A binder for this site has to cover oily and aromatic side chains while accommodating the charged ones beside them, since burying a charge without a partner is costly. The target is a Fusobacterium protein containing a cyanophage baseplate Pam3 plug gp18 domain, and the binder is a nanobody. Every structure and every shift in binding described here comes from computation, not measurement.

Target sequence: MKITILKDSIPYSTDITIKDKTYQFEFIFNSYDRRVYINLYDIDGGLIYANEPIMFGIPLWFNKVVDEKANFNHNFPEVYIIPNTIDRTIKKITFDNINEVELIVED

Starting nanobody: DVQLQESGGGSVQAGGSLTLSCTASGLTFNIYEMGWYRQAPGKERELIATIIFLDIPNYKDSVQGRFIITRDNTGDNTKSTVTLQMNRLKPEDTAVYYCNTFDGFTGKETWGQGTRVTVSS

This is the structural model for those sequences.
Amino acid sequence: MKITILKDSIPYSTDITIKDKTYQFEFIFNSYDRRVYINLYDIDGGLIYANEPIMFGIPLWFNKVVDEKANFNHNFPEVYIIPNTIDRTIKKITFDNINEVELIVED
Amino acid sequence: DVQLQESGGGSVQAGGSLTLSCTASGLTFNIYEMGWYRQAPGKERELIATIIFLDIPNYKDSVQGRFIITRDNTGDNTKSTVTLQMNRLKPEDTAVYYCNTFDGFTGKETWGQGTRVTVSS
């Protein structure tokens, strides 16, 4: 599974269903550092986590999504969501290149 | 501090194979990206392969299908060995090959010393 980011629509929200649970992903642009961030909400609009940066090769919410025993935290999507680029020469993800980024979902 | 030690460079005939290794030490829990760059004389250094979380590889088109990047974590989260298996080598693969880590939180890169690969016709 892959999640596509719509550069021209940022800032926007979209509902994404993962393992039969639906979350709202809000994609926002921070003009100070020129990075794209995600706010994560549950289906009822409750904030789960604010301002997660999209960084190459680092799973979203990695320090929250699993515990010390590698069990998934039930408050987050129970998968790894890993930003990866189509252009293999890009390591630093910014708003300018966010259209080259896809979020890889791995169980 | 992250420290990188490269090995495996040398000379080979076209069509041959070489294996490069890079041992990283001093990794933090958040550094999961490692990669290989190369620089031919008179050219810019280019990224040719990366390996990220869950050992997902990425390749530059010119090496896709010929080069294989893999990673072996030996014993703990502070050490990692990354291997670049280079097959069906061509004279245009002649370059100094550099191991690299990228810290996505700080933007800091760490570079190895480089290992020379020469491919003869």
């Amino acid at each position: 599974m892959k999640i596509t980011i719509l550069k021209d629509s940022i800032p926007y929200s979209t509902d994404i269903t993962i393992k039969d649970k639906t979350y709202q992903f809000e994609f926002i642009f921070n003009s100070y550092d020129r990075r794209v961030y995600i706010n994560l909400y549950d289906i009822d609009g409750g904030l789960i986590y604010a301002n997660e940066p999209i960084m190459f090769g680092i799973p979203l919410w990695f320090n929250k999504v699993v515990d010390e025993k590698a069990n998934f935290n039930h408050n987050f999507p129970e998968v790894y969501i890993i930003p990866n680029t189509i252009d293999r020469t890009i390591k630093k993800i910014t708003f300018d290149n966010i259209n080259e980024v896809e979020l890889i979902v791995e169980d | 501090d992250v420290q990188l030690q490269e090995s495996g460079g040398g000379s080979v005939q076209a069509g041959g194979s070489l294996t490069l290794s890079c041992t990283a030490s001093g990794l933090t829990f958040n550094i999961y990206e490692m990669g290989w760059y190369r620089q031919a004389p008179g050219k810019e250094r280019e990224l040719i392969a990366t390996i990220i979380f869950l050992d997902i590889p990425n390749y530059k088109d010119s090496v896709q299908g010929r080069f294989i990047i893999t990673r072996d974590n030996t014993g703990d989260n502070t050490k990692s060995t990354v291997t670049l298996q280079m097959n069906r080598l061509k004279p245009e693969d002649t370059a100094v090959y550099y191991c690299n880590t990228f810290d996505g939180f700080t933007g800091k890169e760490t570079w190895g010393q480089g290992t020379r690969v020469t491919v003869s016709s």

Residues are numbered sequentially along each chain, not by an antibody scheme. At the start, the nanobody's CDR2 loop lies across the target's Phe56, Pro59, Phe62, Tyr80 and Ile82 and reaches Arg88, while Glu33 in CDR1 pairs with target Lys91. Each mutant is built on the running best and compared with it.

## Mutant 1: position 50

T50I, in CDR2, ranks about the same as the start. The binder's Thr50 only grazes target Phe56 and Lys91, whereas isoleucine rests against Phe56. Elsewhere, a hydrogen bond from the backbone of binder Tyr59 to target Arg88 disappears, so gain and loss may cancel. The start remains the running best.

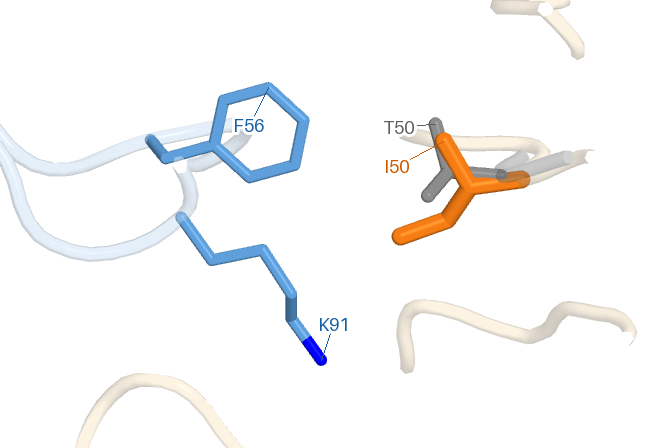
T50I near target Phe56 and Lys91, with the old side chain gray, the new one orange and target residues blue. Each close-up shows one of several predicted models, with close polar atoms joined by dashes; some don't hold up in repeat predictions, and the text doesn't count them.

## Mutant 2: positions 52, 54 and 56

With I52P, L54A and I56V together in CDR2, the modelled interface deteriorates sharply. No reliable binding pose emerges. Binder Ile52 had covered target Phe56, Gly57 and Asn84, Leu54 had met Tyr80, Ile82 and Glu106, and Ile56 made only glancing contact. Smaller side chains and a backbone-constraining proline could each hurt, and their effects cannot be separated.

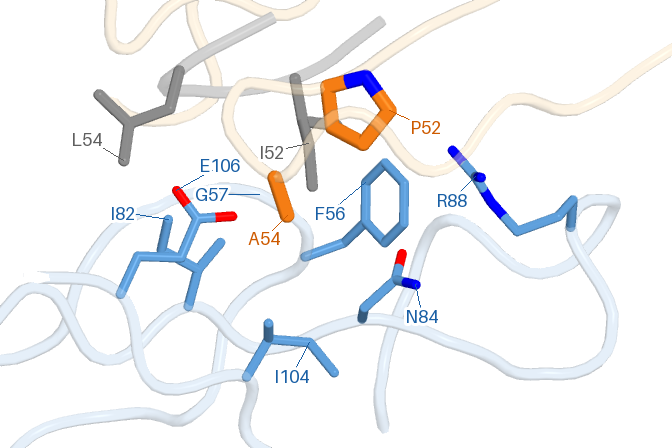
I52P and L54A, with target Phe56, Gly57, Ile82, Asn84 and Glu106.

## Mutant 3: position 52

I52N, also in CDR2, leaves the ranking essentially unchanged and is not kept. The polar asparagine gives up isoleucine's packing and just brushes target Ile82. Meanwhile target Arg88 trades its bond to the binder's Tyr59 backbone for interactions with Glu33 and Thr50. This rearrangement may compensate for the lost hydrophobic contact.

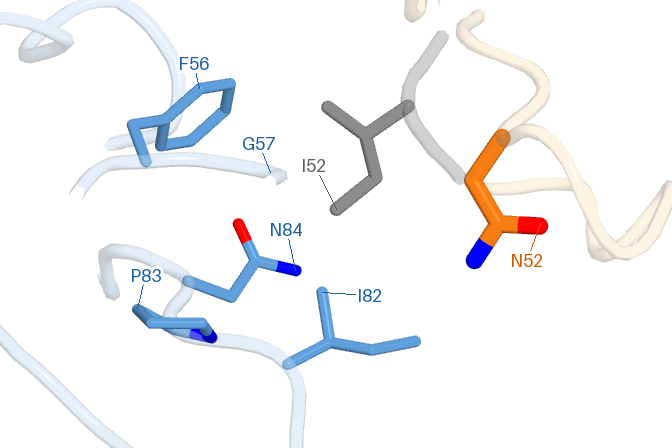
I52N beside target Phe56, Gly57, Ile82 and Asn84.

## Mutant 4: positions 58 and 105

N58S in CDR2 with F105Y in CDR3 ranks better and becomes the running best. Binder Ser58 loses asparagine's hydrogen bond to target Asn84 but stays against Arg88. Binder Tyr105 keeps phenylalanine's contact with target Ile58, though not with Met55.

Target Arg88 now hydrogen-bonds to binder Thr50 and lies against both Thr50 and Ile52. A snugger seat for the arginine may explain the gain, but neither mutation can be credited alone.

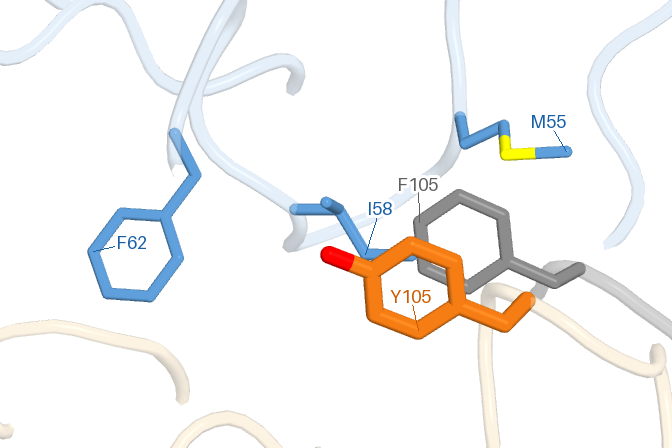
F105Y near target Met55, Ile58 and Phe62.

## Mutant 5: positions 53, 56 and 58

The CDR2 combination F53D, I56V and S58W ranks far worse. The complex can no longer be modelled with confidence. Binder Phe53 had nestled among target Pro59, Phe62, Tyr80 and Ile82, with Ile56 against Ile104 and Ser58 against Arg88. A carboxylate is poorly suited to Phe53's hydrophobic surroundings, which makes F53D a plausible cause, although it is not isolated.

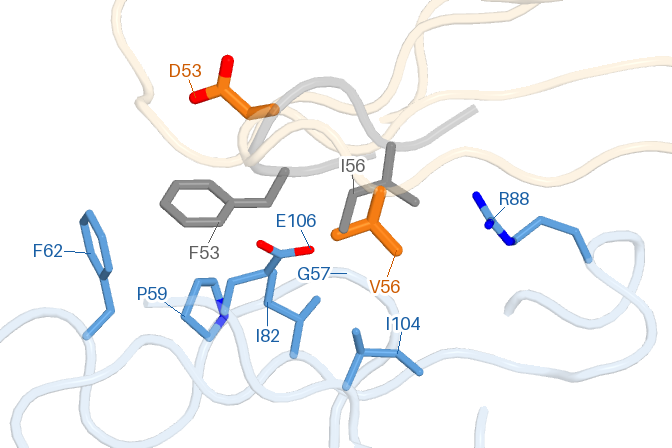
I56V and F53D, with target Pro59, Phe62, Ile82 and Ile104.

## Mutant 6: position 58

S58F, in CDR2, improves the modelled interface greatly and is carried forward. Serine and phenylalanine both touch target Arg88, but a ring offers much more surface to the arginine's aliphatic stem and flat guanidinium group. Such pairings can also benefit from cation–π attraction, a possible contribution here. In addition, the backbone of binder Thr50 gains a hydrogen bond to Arg88, and binder Ile31 reaches target Pro59.

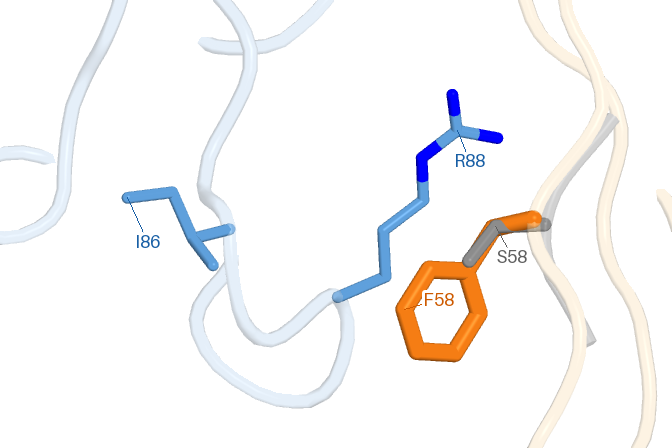
S58F next to target Ile86 and Arg88.

## Mutant 7: positions 50 and 105

Pairing T50Y in CDR2 with Y105R in CDR3 gives a mutant that ranks far worse. Binder Thr50 had held target Arg88 through backbone and side chain. Tyrosine merely leans on the arginine and hydrogen-bonds to target Asn84 instead. Binder Arg105 retains target Ile58 and adds Met55, while binder Glu33 switches its salt bridge from Lys91 to Arg88. The disturbed polar network is a likely cost.

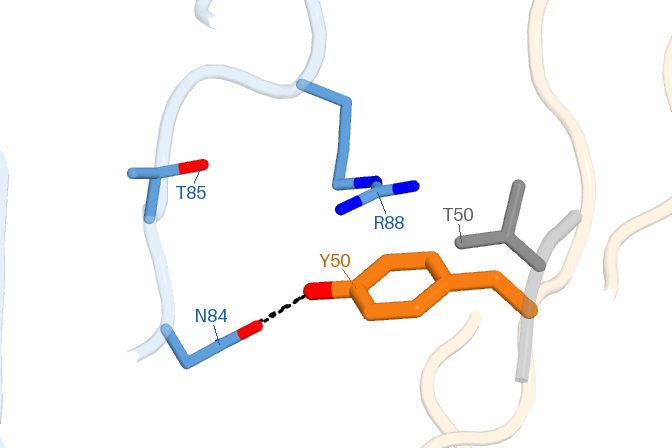
T50Y among target Asn84, Thr85 and Arg88.

## Mutant 8: positions 50, 54 and 105

T50Y and Y105R, joined by L54Y in CDR2, also rank far below the running best. Binder Tyr54 keeps leucine's contacts with target Tyr80 and Glu106, loses Ile82 and hydrogen-bonds to the backbone of Asp107. Binder Arg105 again meets target Met55 and Ile58, and Tyr50 again lacks threonine's bonds to Arg88. Whatever Tyr54 offers, it does not rescue this combination.

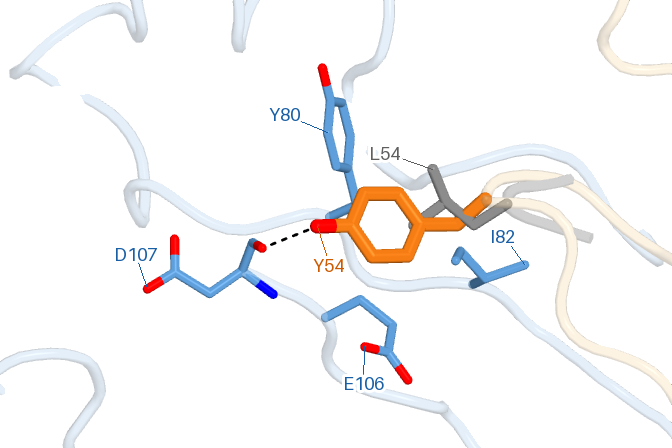
L54Y with target Tyr80, Ile82, Glu106 and Asp107.

## Mutant 9: positions 33 and 50

E33A in CDR1 with T50Y ranks level with the running best, which stays in place. Binder Ala33 still touches target Phe56 but cannot form the salt bridge to Lys91. The pose shifts: binder Tyr50 lies against target Phe56, Arg88 and Ile90 and bonds to Asn84, while the backbone of binder Phe53 bonds to that of target Gly57. Shrinking residue 33 may make room for the tyrosine, allowing a different arrangement of similar quality.

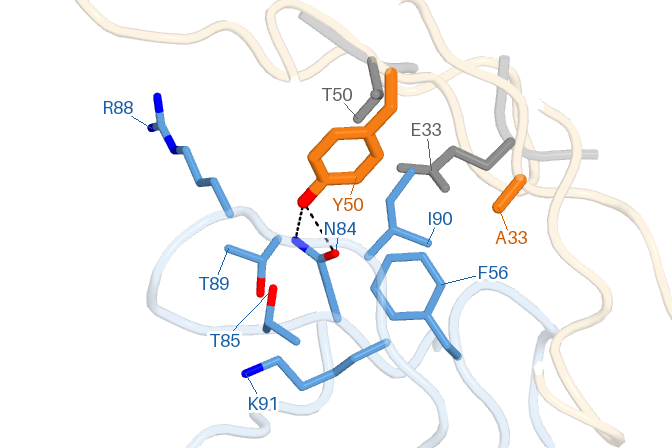
T50Y and E33A, with target Phe56, Asn84, Arg88, Ile90 and Lys91.

## Mutant 10: positions 53 and 56

The modelled interface deteriorates badly with F53L and I56P in CDR2. No convincing pose is found. Leucine is hydrophobic but may not fill the space that binder Phe53 occupies. Proline has no backbone NH and could distort the loop where binder Ile56 touches target Ile104 and bonds through its backbone to Arg88. Either mutation could be responsible.

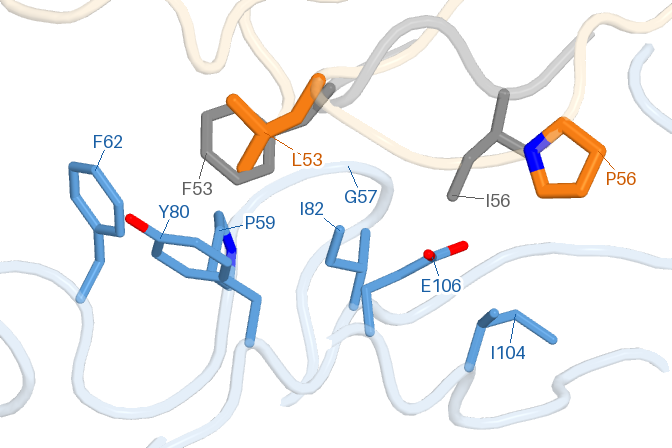
F53L and I56P near target Pro59, Phe62, Tyr80, Ile82 and Ile104.

## Mutant 11: position 50

T50Y on its own ranks far worse. The tyrosine contacts target Phe56 and Arg88 and bonds to Asn84, but Arg88 loses its hydrogen bonds to binder residues 50 and 56 and its packing with Ile52. This mutation is therefore enough to account for mutants 7 and 8. With Glu33 still present, the ring seems to disrupt the arginine's seat without finding the alternative fit of mutant 9.

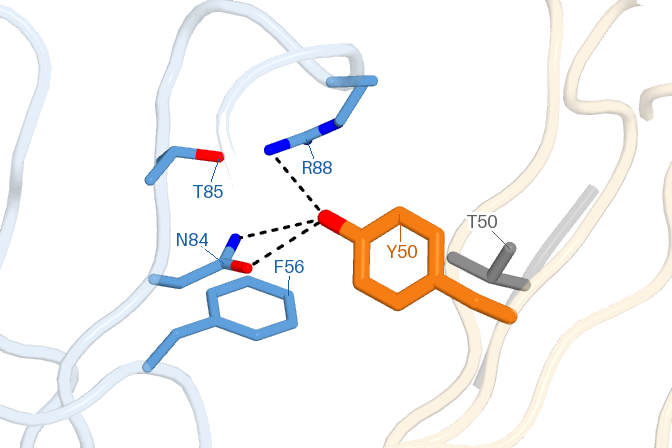
T50Y with target Phe56, Asn84, Thr85 and Arg88.

## Mutant 12: position 105

Y105R alone makes no appreciable difference to the ranking and is not adopted. Like tyrosine, the binder's arginine rests on target Ile58, presumably through its aliphatic stem. This CDR3 position appears to accept different side chains that supply some nonpolar surface.

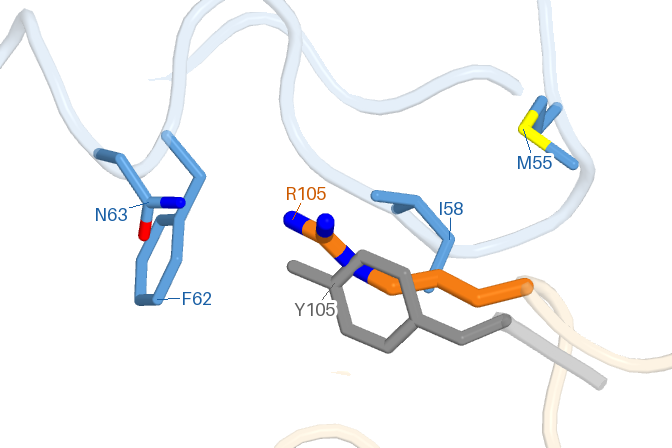
Y105R near target Met55, Ile58, Phe62 and Asn63.

## Mutant 13: positions 53, 56 and 58

F53W, I56L and F58W, all in CDR2, together rank worse. Binder Trp53 reaches the same target residues as phenylalanine, Leu56 adds target Ile82, and Trp58 stays on Arg88 while bonding to the backbone of Ile86. However, binder Thr50 loses its backbone bond to Arg88, Leu54 leaves target Tyr80, and binder Asp55 comes close to the similarly charged target Glu106. The larger rings may displace their neighbours, though no single mutation can be blamed.

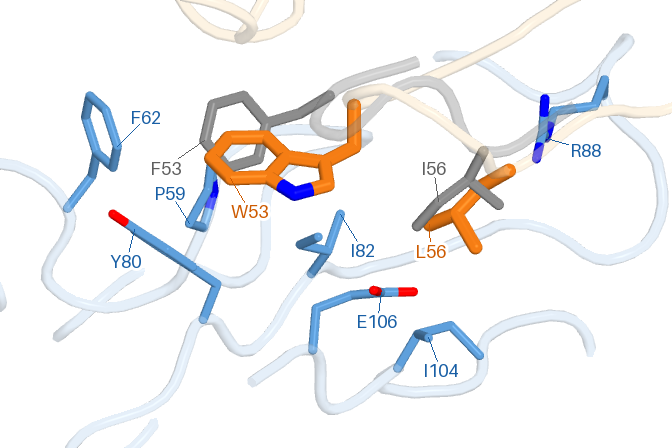
F53W and I56L, with target Pro59, Phe62, Tyr80, Ile82 and Ile104.

## Mutant 14: position 50

With T50V, the modelled interface deteriorates steeply. Valine has nearly threonine's shape, with a methyl in place of the hydroxyl. It touches target Arg88 but makes neither of threonine's hydrogen bonds, and binder Ile52 loses contact with target Phe56 and Arg88. This points to the hydroxyl as an organizer of the site. T50I was probably tolerated in mutant 1 because the starting design had no such bonds to lose.

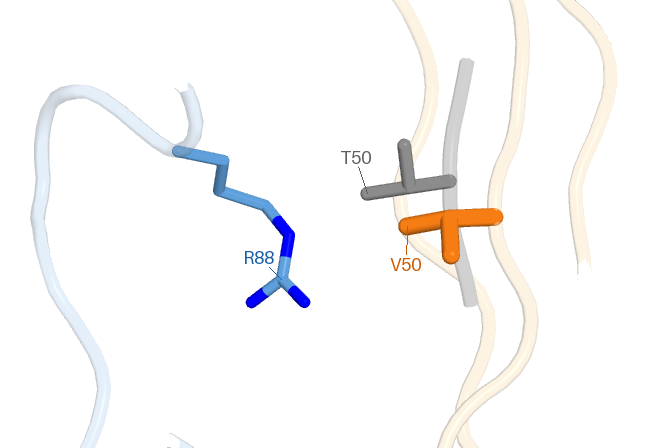
T50V beside target Arg88.

## Mutant 15: positions 33 and 105

E33L combined with Y105R ranks far worse. Binder Leu33 keeps contact with target Phe56 but forfeits the salt bridge to Lys91, even though the lysine finds other partners in binder Tyr37, Asn100 and Glu109. Binder Arg105 stays on target Ile58.

Since Y105R alone is neutral, E33L is the likely cause. Mutant 9 also loses the salt bridge without a net penalty, so the bridge seems to matter in this pose rather than in every pose.

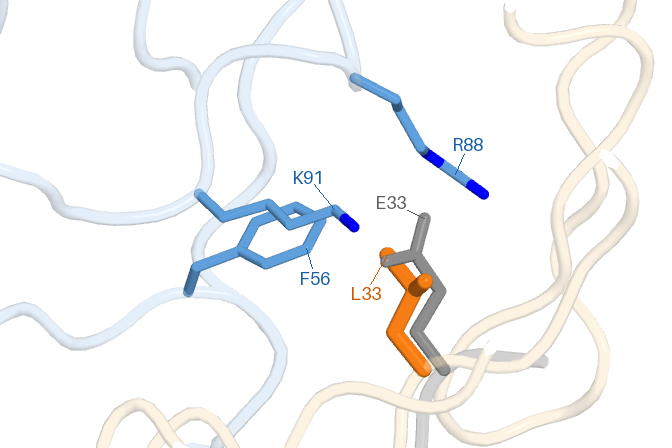
E33L with target Phe56, Arg88 and Lys91.

## Mutant 16: positions 29, 54 and 105

F29V in CDR1, with L54Y and Y105R, ranks better, and all three are carried forward. Binder residue 29 has no stable target contact before or after, and Arg105 keeps target Ile58. Binder Tyr54 retains leucine's contacts with target Tyr80 and Glu106 and trades Ile82 for Asp107, hydrogen-bonding to its backbone.

A ring tipped with a hydroxyl suits this border between aromatic and acidic surface. L54Y is thus a plausible source of the gain, but an indirect effect of F29V cannot be excluded.

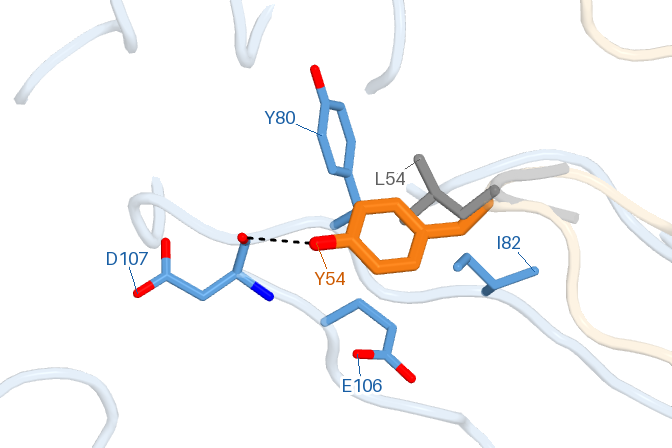
L54Y alongside target Tyr80, Ile82, Glu106 and Asp107.

## Mutant 17: position 50

On the new running best, T50Y ranks far worse. As in mutant 11, tyrosine gains target Phe56 and Asn84, while Arg88 loses its bonds to binder residues 50 and 56 and its contact with Ile52. The changes at positions 29, 54 and 105 do not appear to relieve this conflict.

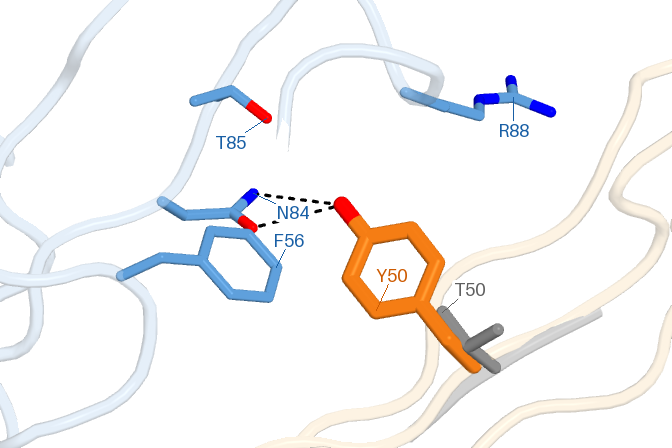
T50Y near target Phe56, Asn84, Thr85 and Arg88.

## What this target wants

The best design overall is mutant 16, which differs from the start by F29V, L54Y, N58F and F105R. It ranks far better than the start, and its interface is predicted with confidence.

Final nanobody: DVQLQESGGGSVQAGGSLTLSCTASGLTVNIYEMGWYRQAPGKERELIATIIFYDIPFYKDSVQGRFIITRDNTGDNTKSTVTLQMNRLKPEDTAVYYCNTFDGRTGKETWGQGTRVTVSS

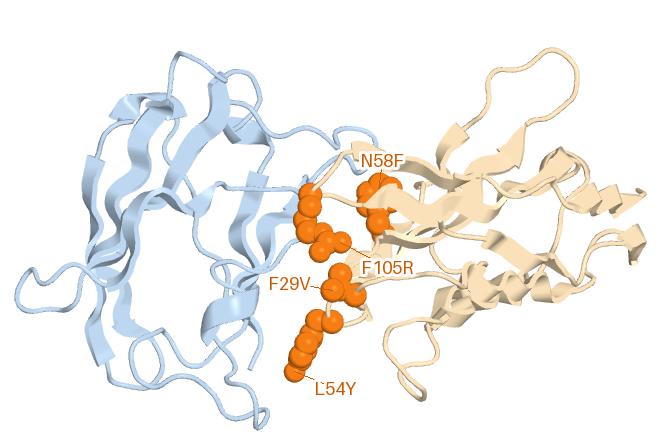
The whole final complex, with the target pale blue, the binder pale orange and the side chains that differ from the start as orange spheres.

Above all, the predictions favor a well-fitted seat for target Arg88: an aromatic ring at binder position 58, threonine's small hydroxyl-bearing side chain at 50, and a backbone hydrogen bond from 56. Phenylalanine at 58 gives the clearest gain from a single mutation.

They also favor keeping binder Phe53 against target Pro59, Phe62, Tyr80 and Ile82, and Ile56 against Ile104, although these positions change only in combinations. Binder Glu33 suits target Lys91, and Tyr54 appears to suit the edge formed by target Tyr80, Glu106 and Asp107. Binder position 105 is permissive, and 52 accepts asparagine in the starting design.

Within this pose, the predictions argue against removing the hydroxyl at binder position 50, placing tyrosine there while Glu33 remains, or putting leucine at 33. Sets of CDR2 mutations that introduce proline or put a charge at 53 fare very poorly, and the set that enlarges both rings also loses ground. A new contact seems to be of little use if it unsettles the network around target Arg88.